# Substitutions in a nanobody against a PqqD family chaperone

The target is a PqqD family peptide modification chaperone from an Actinomycetes bacterium: MVIWSRAGNVLWRSVPGYLVLATDGGTPSEVFGSGSEVWELLQHPVETEALVTALAEAYSTTVELVRPAVERLLEQLLAGGYVEQTG

The starting nanobody, numbered sequentially along its chain: QVQLVESGGGLVQAGGSLRLSCTASGYTFPFNLMAWYRQAPGKERELVAAINIDGYTLYADSVKGRFTISRDNTKNTVSLQMDSLKPEDTAVYYCNAVLYDRFGFPVEYFWGQGTQVTVSS

The predicted pose of the binder on its target:
Amino acid sequence: MVIWSRAGNVLWRSVPGYLVLATDGGTPSEVFGSGSEVWELLQHPVETEALVTALAEAYSTTVELVRPAVERLLEQLLAGGYVEQTG
Amino acid sequence: QVQLVESGGGLVQAGGSLRLSCTASGYTFPFNLMAWYRQAPGKERELVAAINIDGYTLYADSVKGRFTISRDNTKNTVSLQMDSLKPEDTAVYYCNAVLYDRFGFPVEYFWGQGTQVTVSS
Repeated sequence: MVIWSRAGNVLWRSVPGYLVLATDGGTPSEVFGSGSEVWELLQHPVETEALVTALAEAYSTTVELVRPAVERLLEQLLAGGYVEQTG
Repeated sequence: QVQLVESGGGLVQAGGSLRLSCTASGYTFPFNLMAWYRQAPGKERELVAAINIDGYTLYADSVKGRFTISRDNTKNTVSLQMDSLKPEDTAVYYCNAVLYDRFGFPVEYFWGQGTQVTVSS
């Protein structure tokens, strides 16, 4: 069971469907579309399954259809230093 | 075939104004996100301003208060009003548009060829 949370010292700006993230001294990263909603859900620690379920419900679709994109985004955010995981 | 065409660039003195326009052809529905980027010689391309389908905007700190992005979804046009121009604004400006799938994830990115903006002191 993996729990995700925002890393410390991340600056961000967003509008619905578009998010820009930066760490101290880092090159900003852009997150498009539903990735900005993932970032909003990460304002509190959240399990991977709860995150994927919330997005599936928001888009009236199945967990199977959204899971690969959500997991890929979380891996990218982790590699960029924008999120932390426990578990 | 979707094409983005920028116009309105040119040479202007510091403190002046220009209005860039970008029109999409080959696609009649509104894009999910439209944006302007710029690239000065020897530098990486940077976001200037973005506007989503509902009209919410985001600006780089360096242009906030001087530049205004707007869009017309019926004409598939995005514009950038640039006021109080500085020599540091000299760059090639690129129009960008993004389409999302039904789950809100990006599926296609379109870029214009760019338009030169030169601000002389």

All structures and effects on binding here are a model's predictions, and none has been measured.

1. Does Thr57→Arg/Tyr100→Met increase, decrease or preserve the starting binder's predicted binding? It decreases it sharply, leaving no reliable pose. Thr57 in CDR2 only grazes target Val15, whereas Tyr100 in CDR3 hydrogen-bonds to the backbone of target Gly17 and packs against Gly17, Phe32 and Gly33. Methionine lacks both ring and hydroxyl, a plausible cause, though Arg57 may contribute.

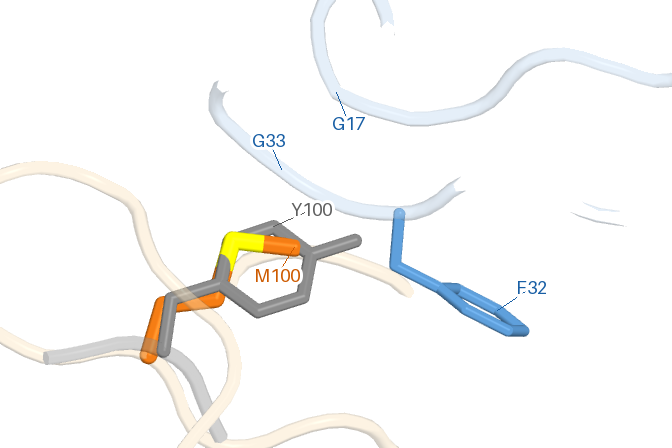
Tyr100→Met beside target Gly17, Phe32 and Gly33, with the old side chain gray, the new one orange and target residues blue. Only one of the repeated predictions is pictured each time, with dashes for its possible hydrogen bonds; the text follows the consensus of the predictions, so the two can differ.

2. True or false: with Tyr100→Ser/Phe103→Ile, predicted binding falls below the starting design's. True, by a wide margin, and the model cannot place the binder confidently. Serine is probably too short to replace Tyr100. Isoleucine also changes the shape of CDR3 position 103, where phenylalanine rests on target Thr61 and Leu65.

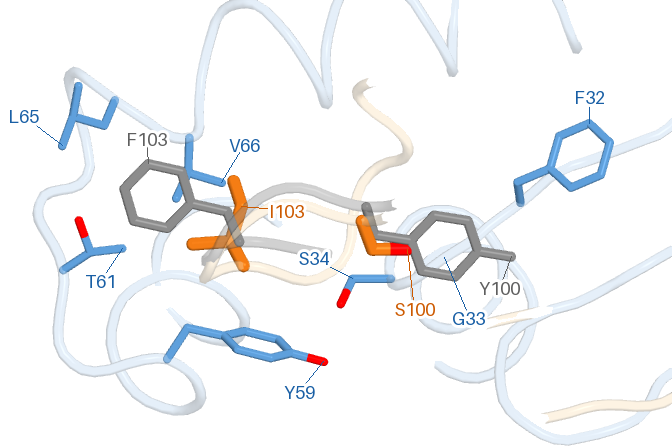
Tyr100→Ser/Phe103→Ile with target Phe32, Gly33, Ser34, Thr61 and Leu65.

3. After Tyr56→Asp/Phe103→Leu, does predicted binding go down? No, it goes up, making this the best design so far. Asp56 in CDR2 keeps tyrosine's contacts with target Val15 and Pro16. Leu103 retains the backbone hydrogen bond to target Ser34 and packs on Tyr59 and Thr61 instead of Thr61 and Leu65. Leucine may fit this patch better, but either substitution could supply the gain.

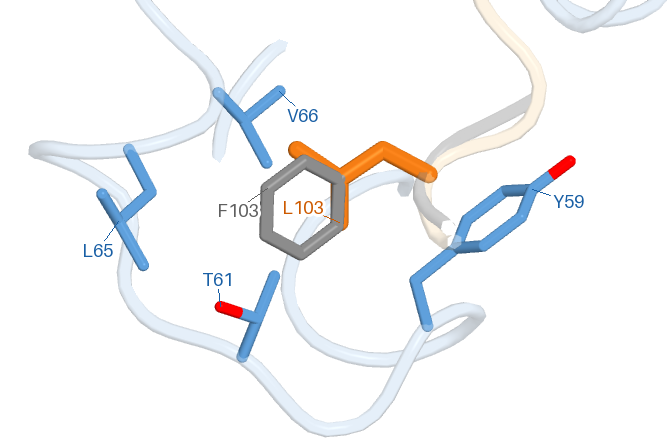
Phe103→Leu near target Tyr59, Thr61, Leu65 and Val66.

4. How would you classify predicted binding after Phe105→Leu/Val107→Ala, both in CDR3? Increased, so both are carried forward. Phe105 touches the target's helical residues Ser34 and Ala69, while Leu105 keeps only Ala69. Neither residue at binder position 107 makes a lasting contact, so the contacts do not explain the improvement.

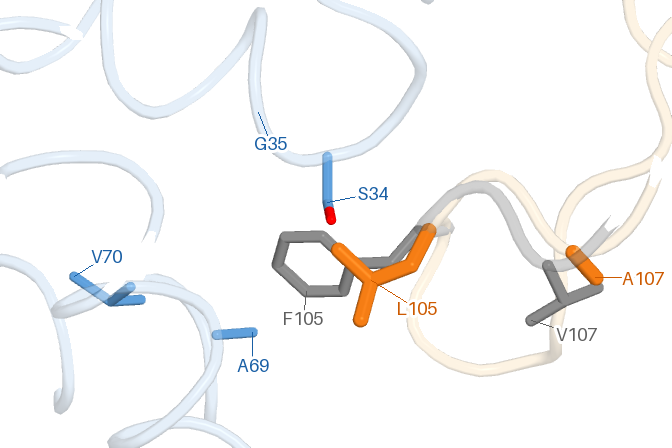
Phe105→Leu/Val107→Ala with target Ser34, Gly35, Ala69 and Val70.

5. True or false: Arg102→Gln/Leu105→Lys is expected to bind less well than the best design so far. True, far less well, with no dependable pose. Arg102 in CDR3 only brushes target Tyr59, Thr61 and Leu65. Lysine puts a charge where Leu105 meets nonpolar target Ala69, which is probably costly, although losing Arg102 may matter too.

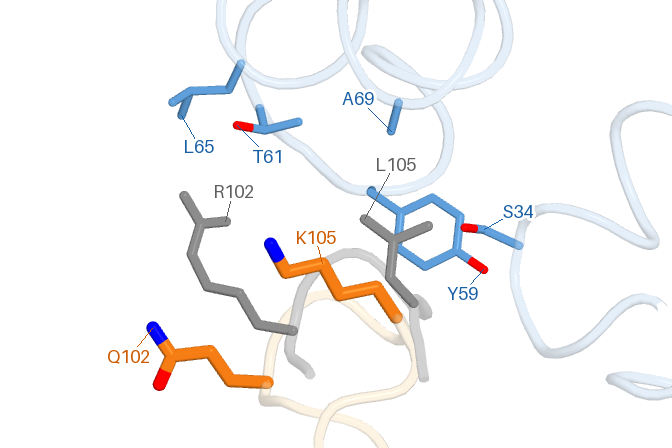
Arg102→Gln/Leu105→Lys laid onto the earlier pose, near target Tyr59, Thr61, Leu65 and Ala69.

6. Does modelled binding drop after Tyr59→Phe/Tyr109→Thr in the binder? Yes, steeply, and the pose becomes uncertain. The binder's Tyr59, in CDR2, hydrogen-bonds to target Arg13 through its backbone, which phenylalanine could also do. Suspicion therefore leans toward CDR3 position 109, where threonine may be too short to cover target Phe32 as tyrosine does.

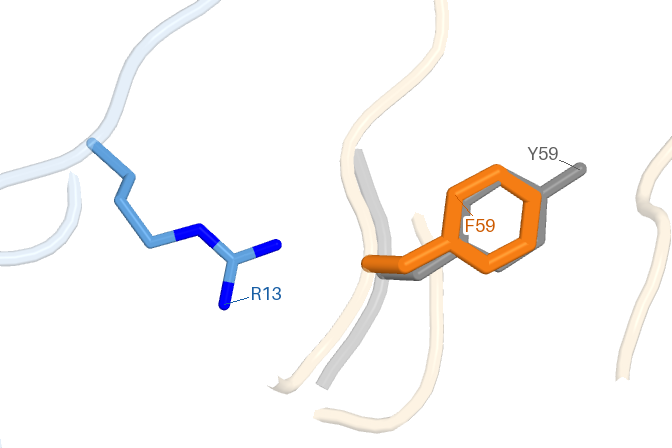
The binder's Tyr59→Phe beside target Arg13.

7. Is predicted binding increased, decreased or unchanged by Arg102→Pro? Decreased. Of arginine's glancing contacts with target Tyr59, Thr61 and Leu65, proline keeps only Tyr59. Such light contacts hardly explain the loss, and proline's constrained backbone may also disturb CDR3.

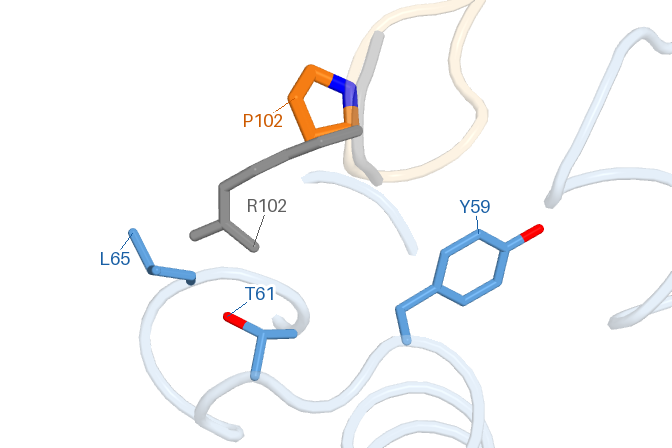
Arg102→Pro near target Tyr59, Thr61 and Leu65.

8. True or false: Leu33→Met/Leu58→Arg weakens predicted binding. True, severely, and no convincing pose remains. Leu33 in CDR1 packs against target Tyr18 and Phe32, and Leu58 in CDR2 against the strand residues Arg13, Ser14 and Tyr18. Arginine could be repelled by target Arg13, while flexible methionine might fit the aromatic rings less snugly.

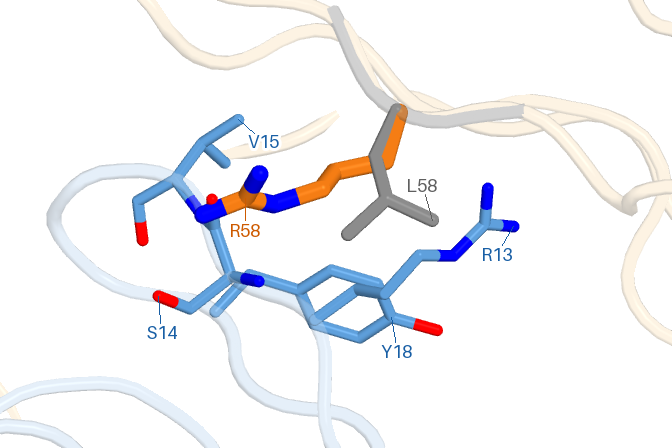
Leu58→Arg laid onto the earlier pose, with target Arg13, Ser14, Val15 and Tyr18.

9. With Tyr109→Arg, does computed binding go down? No, it rises, giving a new best design so far. Arginine preserves tyrosine's packing on target Phe32 and adds a salt bridge to Glu30. Its long chain and flat, positive tip appear well matched to an aromatic ring with an acid nearby.

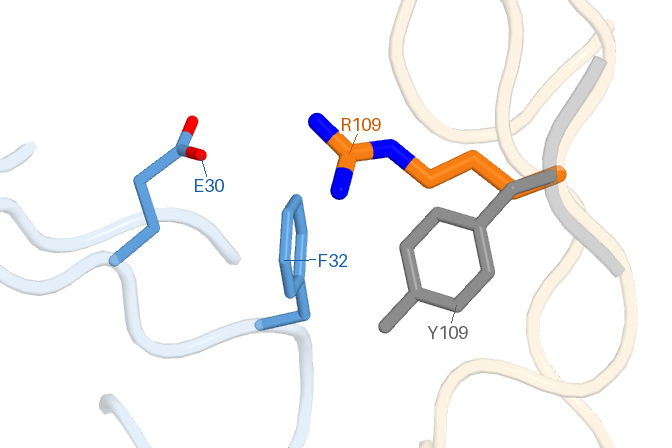
Tyr109→Arg with target Glu30 and Phe32.

10. Classify the predicted effect of Arg102→Ser/Arg109→Lys on binding. It is greatly decreased, without a trustworthy pose. Lysine keeps the charge but lacks the guanidinium group, which may help Arg109 engage target Glu30 and Phe32 together. Serine also removes Arg102's reach toward target Thr61 and Leu65, so lysine cannot be blamed alone.

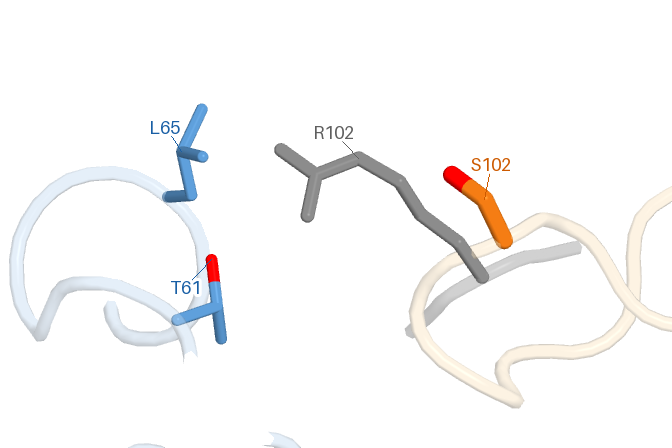
Arg102→Ser near target Thr61 and Leu65.

11. True or false: Asn52→Thr/Leu103→Phe is predicted to bind less well than the best design so far. True, much less well, and its placement is unresolved. Asn52 in CDR2 packs on target Val15 and hydrogen-bonds to the Pro16 backbone, which shorter threonine may not reach. The starting design accommodates Phe103, making Thr52 the likelier cause, though the reversal could also hurt.

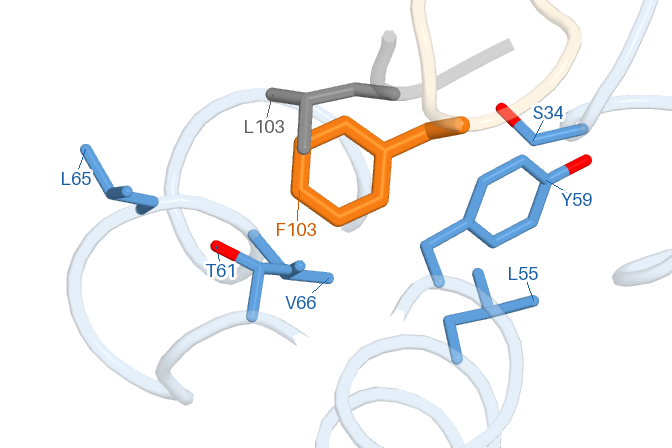
Leu103→Phe laid onto the earlier pose, near target Ser34, Tyr59, Thr61 and Leu65.

12. After Tyr100→Phe, does predicted binding fall? Yes, it falls. Without the hydroxyl, the hydrogen bond to target Gly17 disappears, and the ring packs on Gly17 and Gly33 instead of Phe32 and Gly33. Elsewhere, binder Asn52 loses target Val15, Leu58 loses Val20, and Gly104 loses a backbone hydrogen bond to Ser34. The hydroxyl seems to help seat the wider interface.

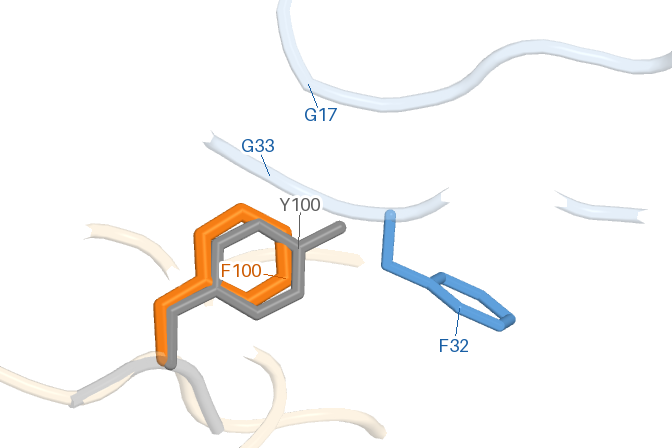
Tyr100→Phe with target Gly17, Phe32 and Gly33.

13. Does Asn52→Trp/Asp56→Glu raise, lower or maintain modelled binding? It lowers it drastically, and the model finds no secure pose. Both positions face target Val15 and Pro16. Tryptophan may crowd this spot and forfeit asparagine's hydrogen bond. Glutamate is a milder change, but its share is unknown.

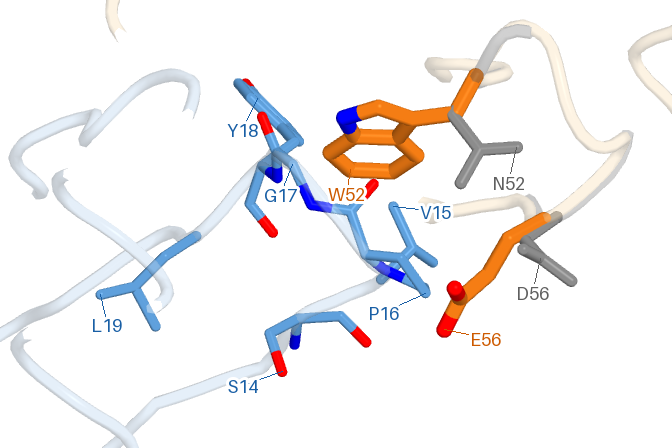
Asn52→Trp/Asp56→Glu laid onto the earlier pose, along target Ser14 to Leu19.

14. True or false: Asn52→His/Tyr100→Phe reduces expected binding. True, heavily, with no credible pose left. Phe100 alone gives a smaller loss and retains a pose, so His52 apparently adds damage. Together they may remove the hydrogen bonds to both Pro16 and Gly17 in the same target loop.

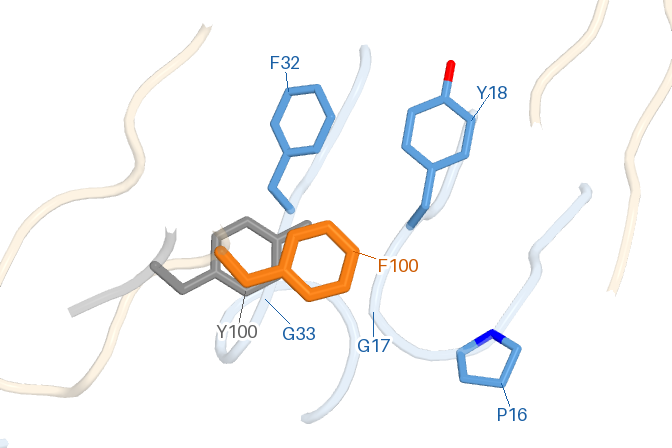
Tyr100→Phe near target Pro16, Gly17, Tyr18, Phe32 and Gly33.

15. Does predicted binding decline after Tyr59→Trp/Arg109→Ile in the binder? Yes, greatly. Trp59 makes a backbone hydrogen bond to target Arg13, which the binder's Tyr59 by now only skims. Ile109, however, loses both the Glu30 salt bridge and the Phe32 packing, probably the larger effect. Binder Leu58 also lets go of target Val20, and Gly104 loses a backbone hydrogen bond to Ser34.

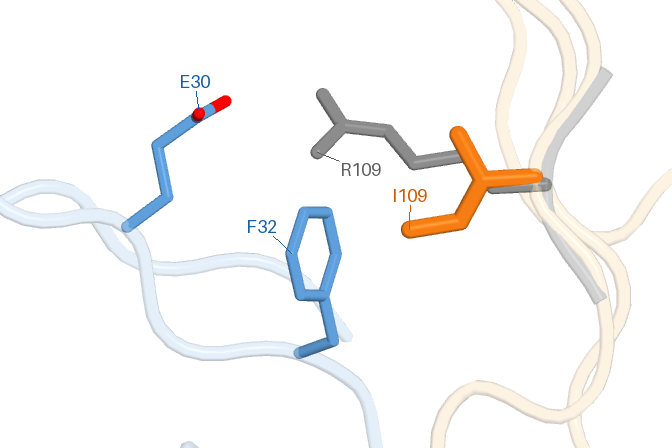
Arg109→Ile with target Glu30 and Phe32.

16. Is computed binding increased, decreased or unchanged with Ala50→Thr/Arg102→Leu? Strongly decreased, with the pose in doubt. Ala50 in CDR2 lies against target Tyr18, where branched threonine may not fit. Leucine also replaces Arg102 beside target Thr61 and Leu65. Every replacement of that arginine accompanies a loss, though only proline is tested alone.

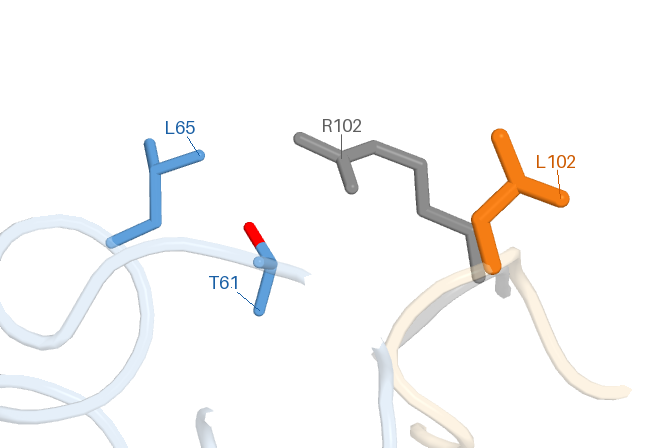
Arg102→Leu near target Thr61 and Leu65.

The best design overall comes from round 9 and carries Tyr56→Asp/Phe103→Leu/Phe105→Leu/Val107→Ala/Tyr109→Arg. It is predicted to bind far better than the start, with moderate confidence in its interface.

Its sequence is: QVQLVESGGGLVQAGGSLRLSCTASGYTFPFNLMAWYRQAPGKERELVAAINIDGDTLYADSVKGRFTISRDNTKNTVSLQMDSLKPEDTAVYYCNAVLYDRLGLPAERFWGQGTQVTVSS

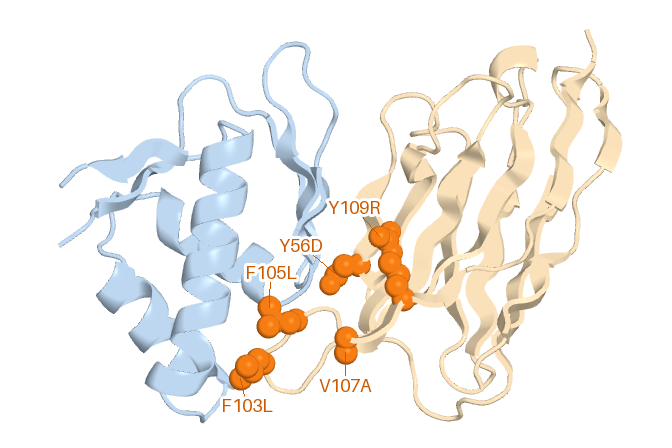
The final complex, with the target pale blue, the binder pale orange and side chains that differ from the start as orange spheres.

The predictions favor a binder that covers target Tyr18 and Phe32 with nonpolar side chains, here Leu33, Leu47, Ala50, Leu58 and Pro106, and surrounds them with polar anchors. Single substitutions give the clearest support: tyrosine at binder position 100 for the target's Gly17 backbone, and arginine at 109 for Glu30 and Phe32. Binder Asn52 bonds to the target's Pro16 backbone and Gly104 to Ser34, while the unvaried framework residues Tyr37 and Asp61 engage Glu30 and Arg13, respectively. Leucines at binder positions 103 and 105 appear to suit target Thr61 and Ala69, although each arrives with another substitution, Asp56 and Ala107.

The predictions disfavor removing the binder's Tyr100 hydroxyl or putting proline in place of Arg102. On the weaker evidence of paired substitutions, they also argue against other replacements of Arg102, replacing Asn52, shortening residue 109, enlarging Ala50, and placing positive charge at 58 or 105.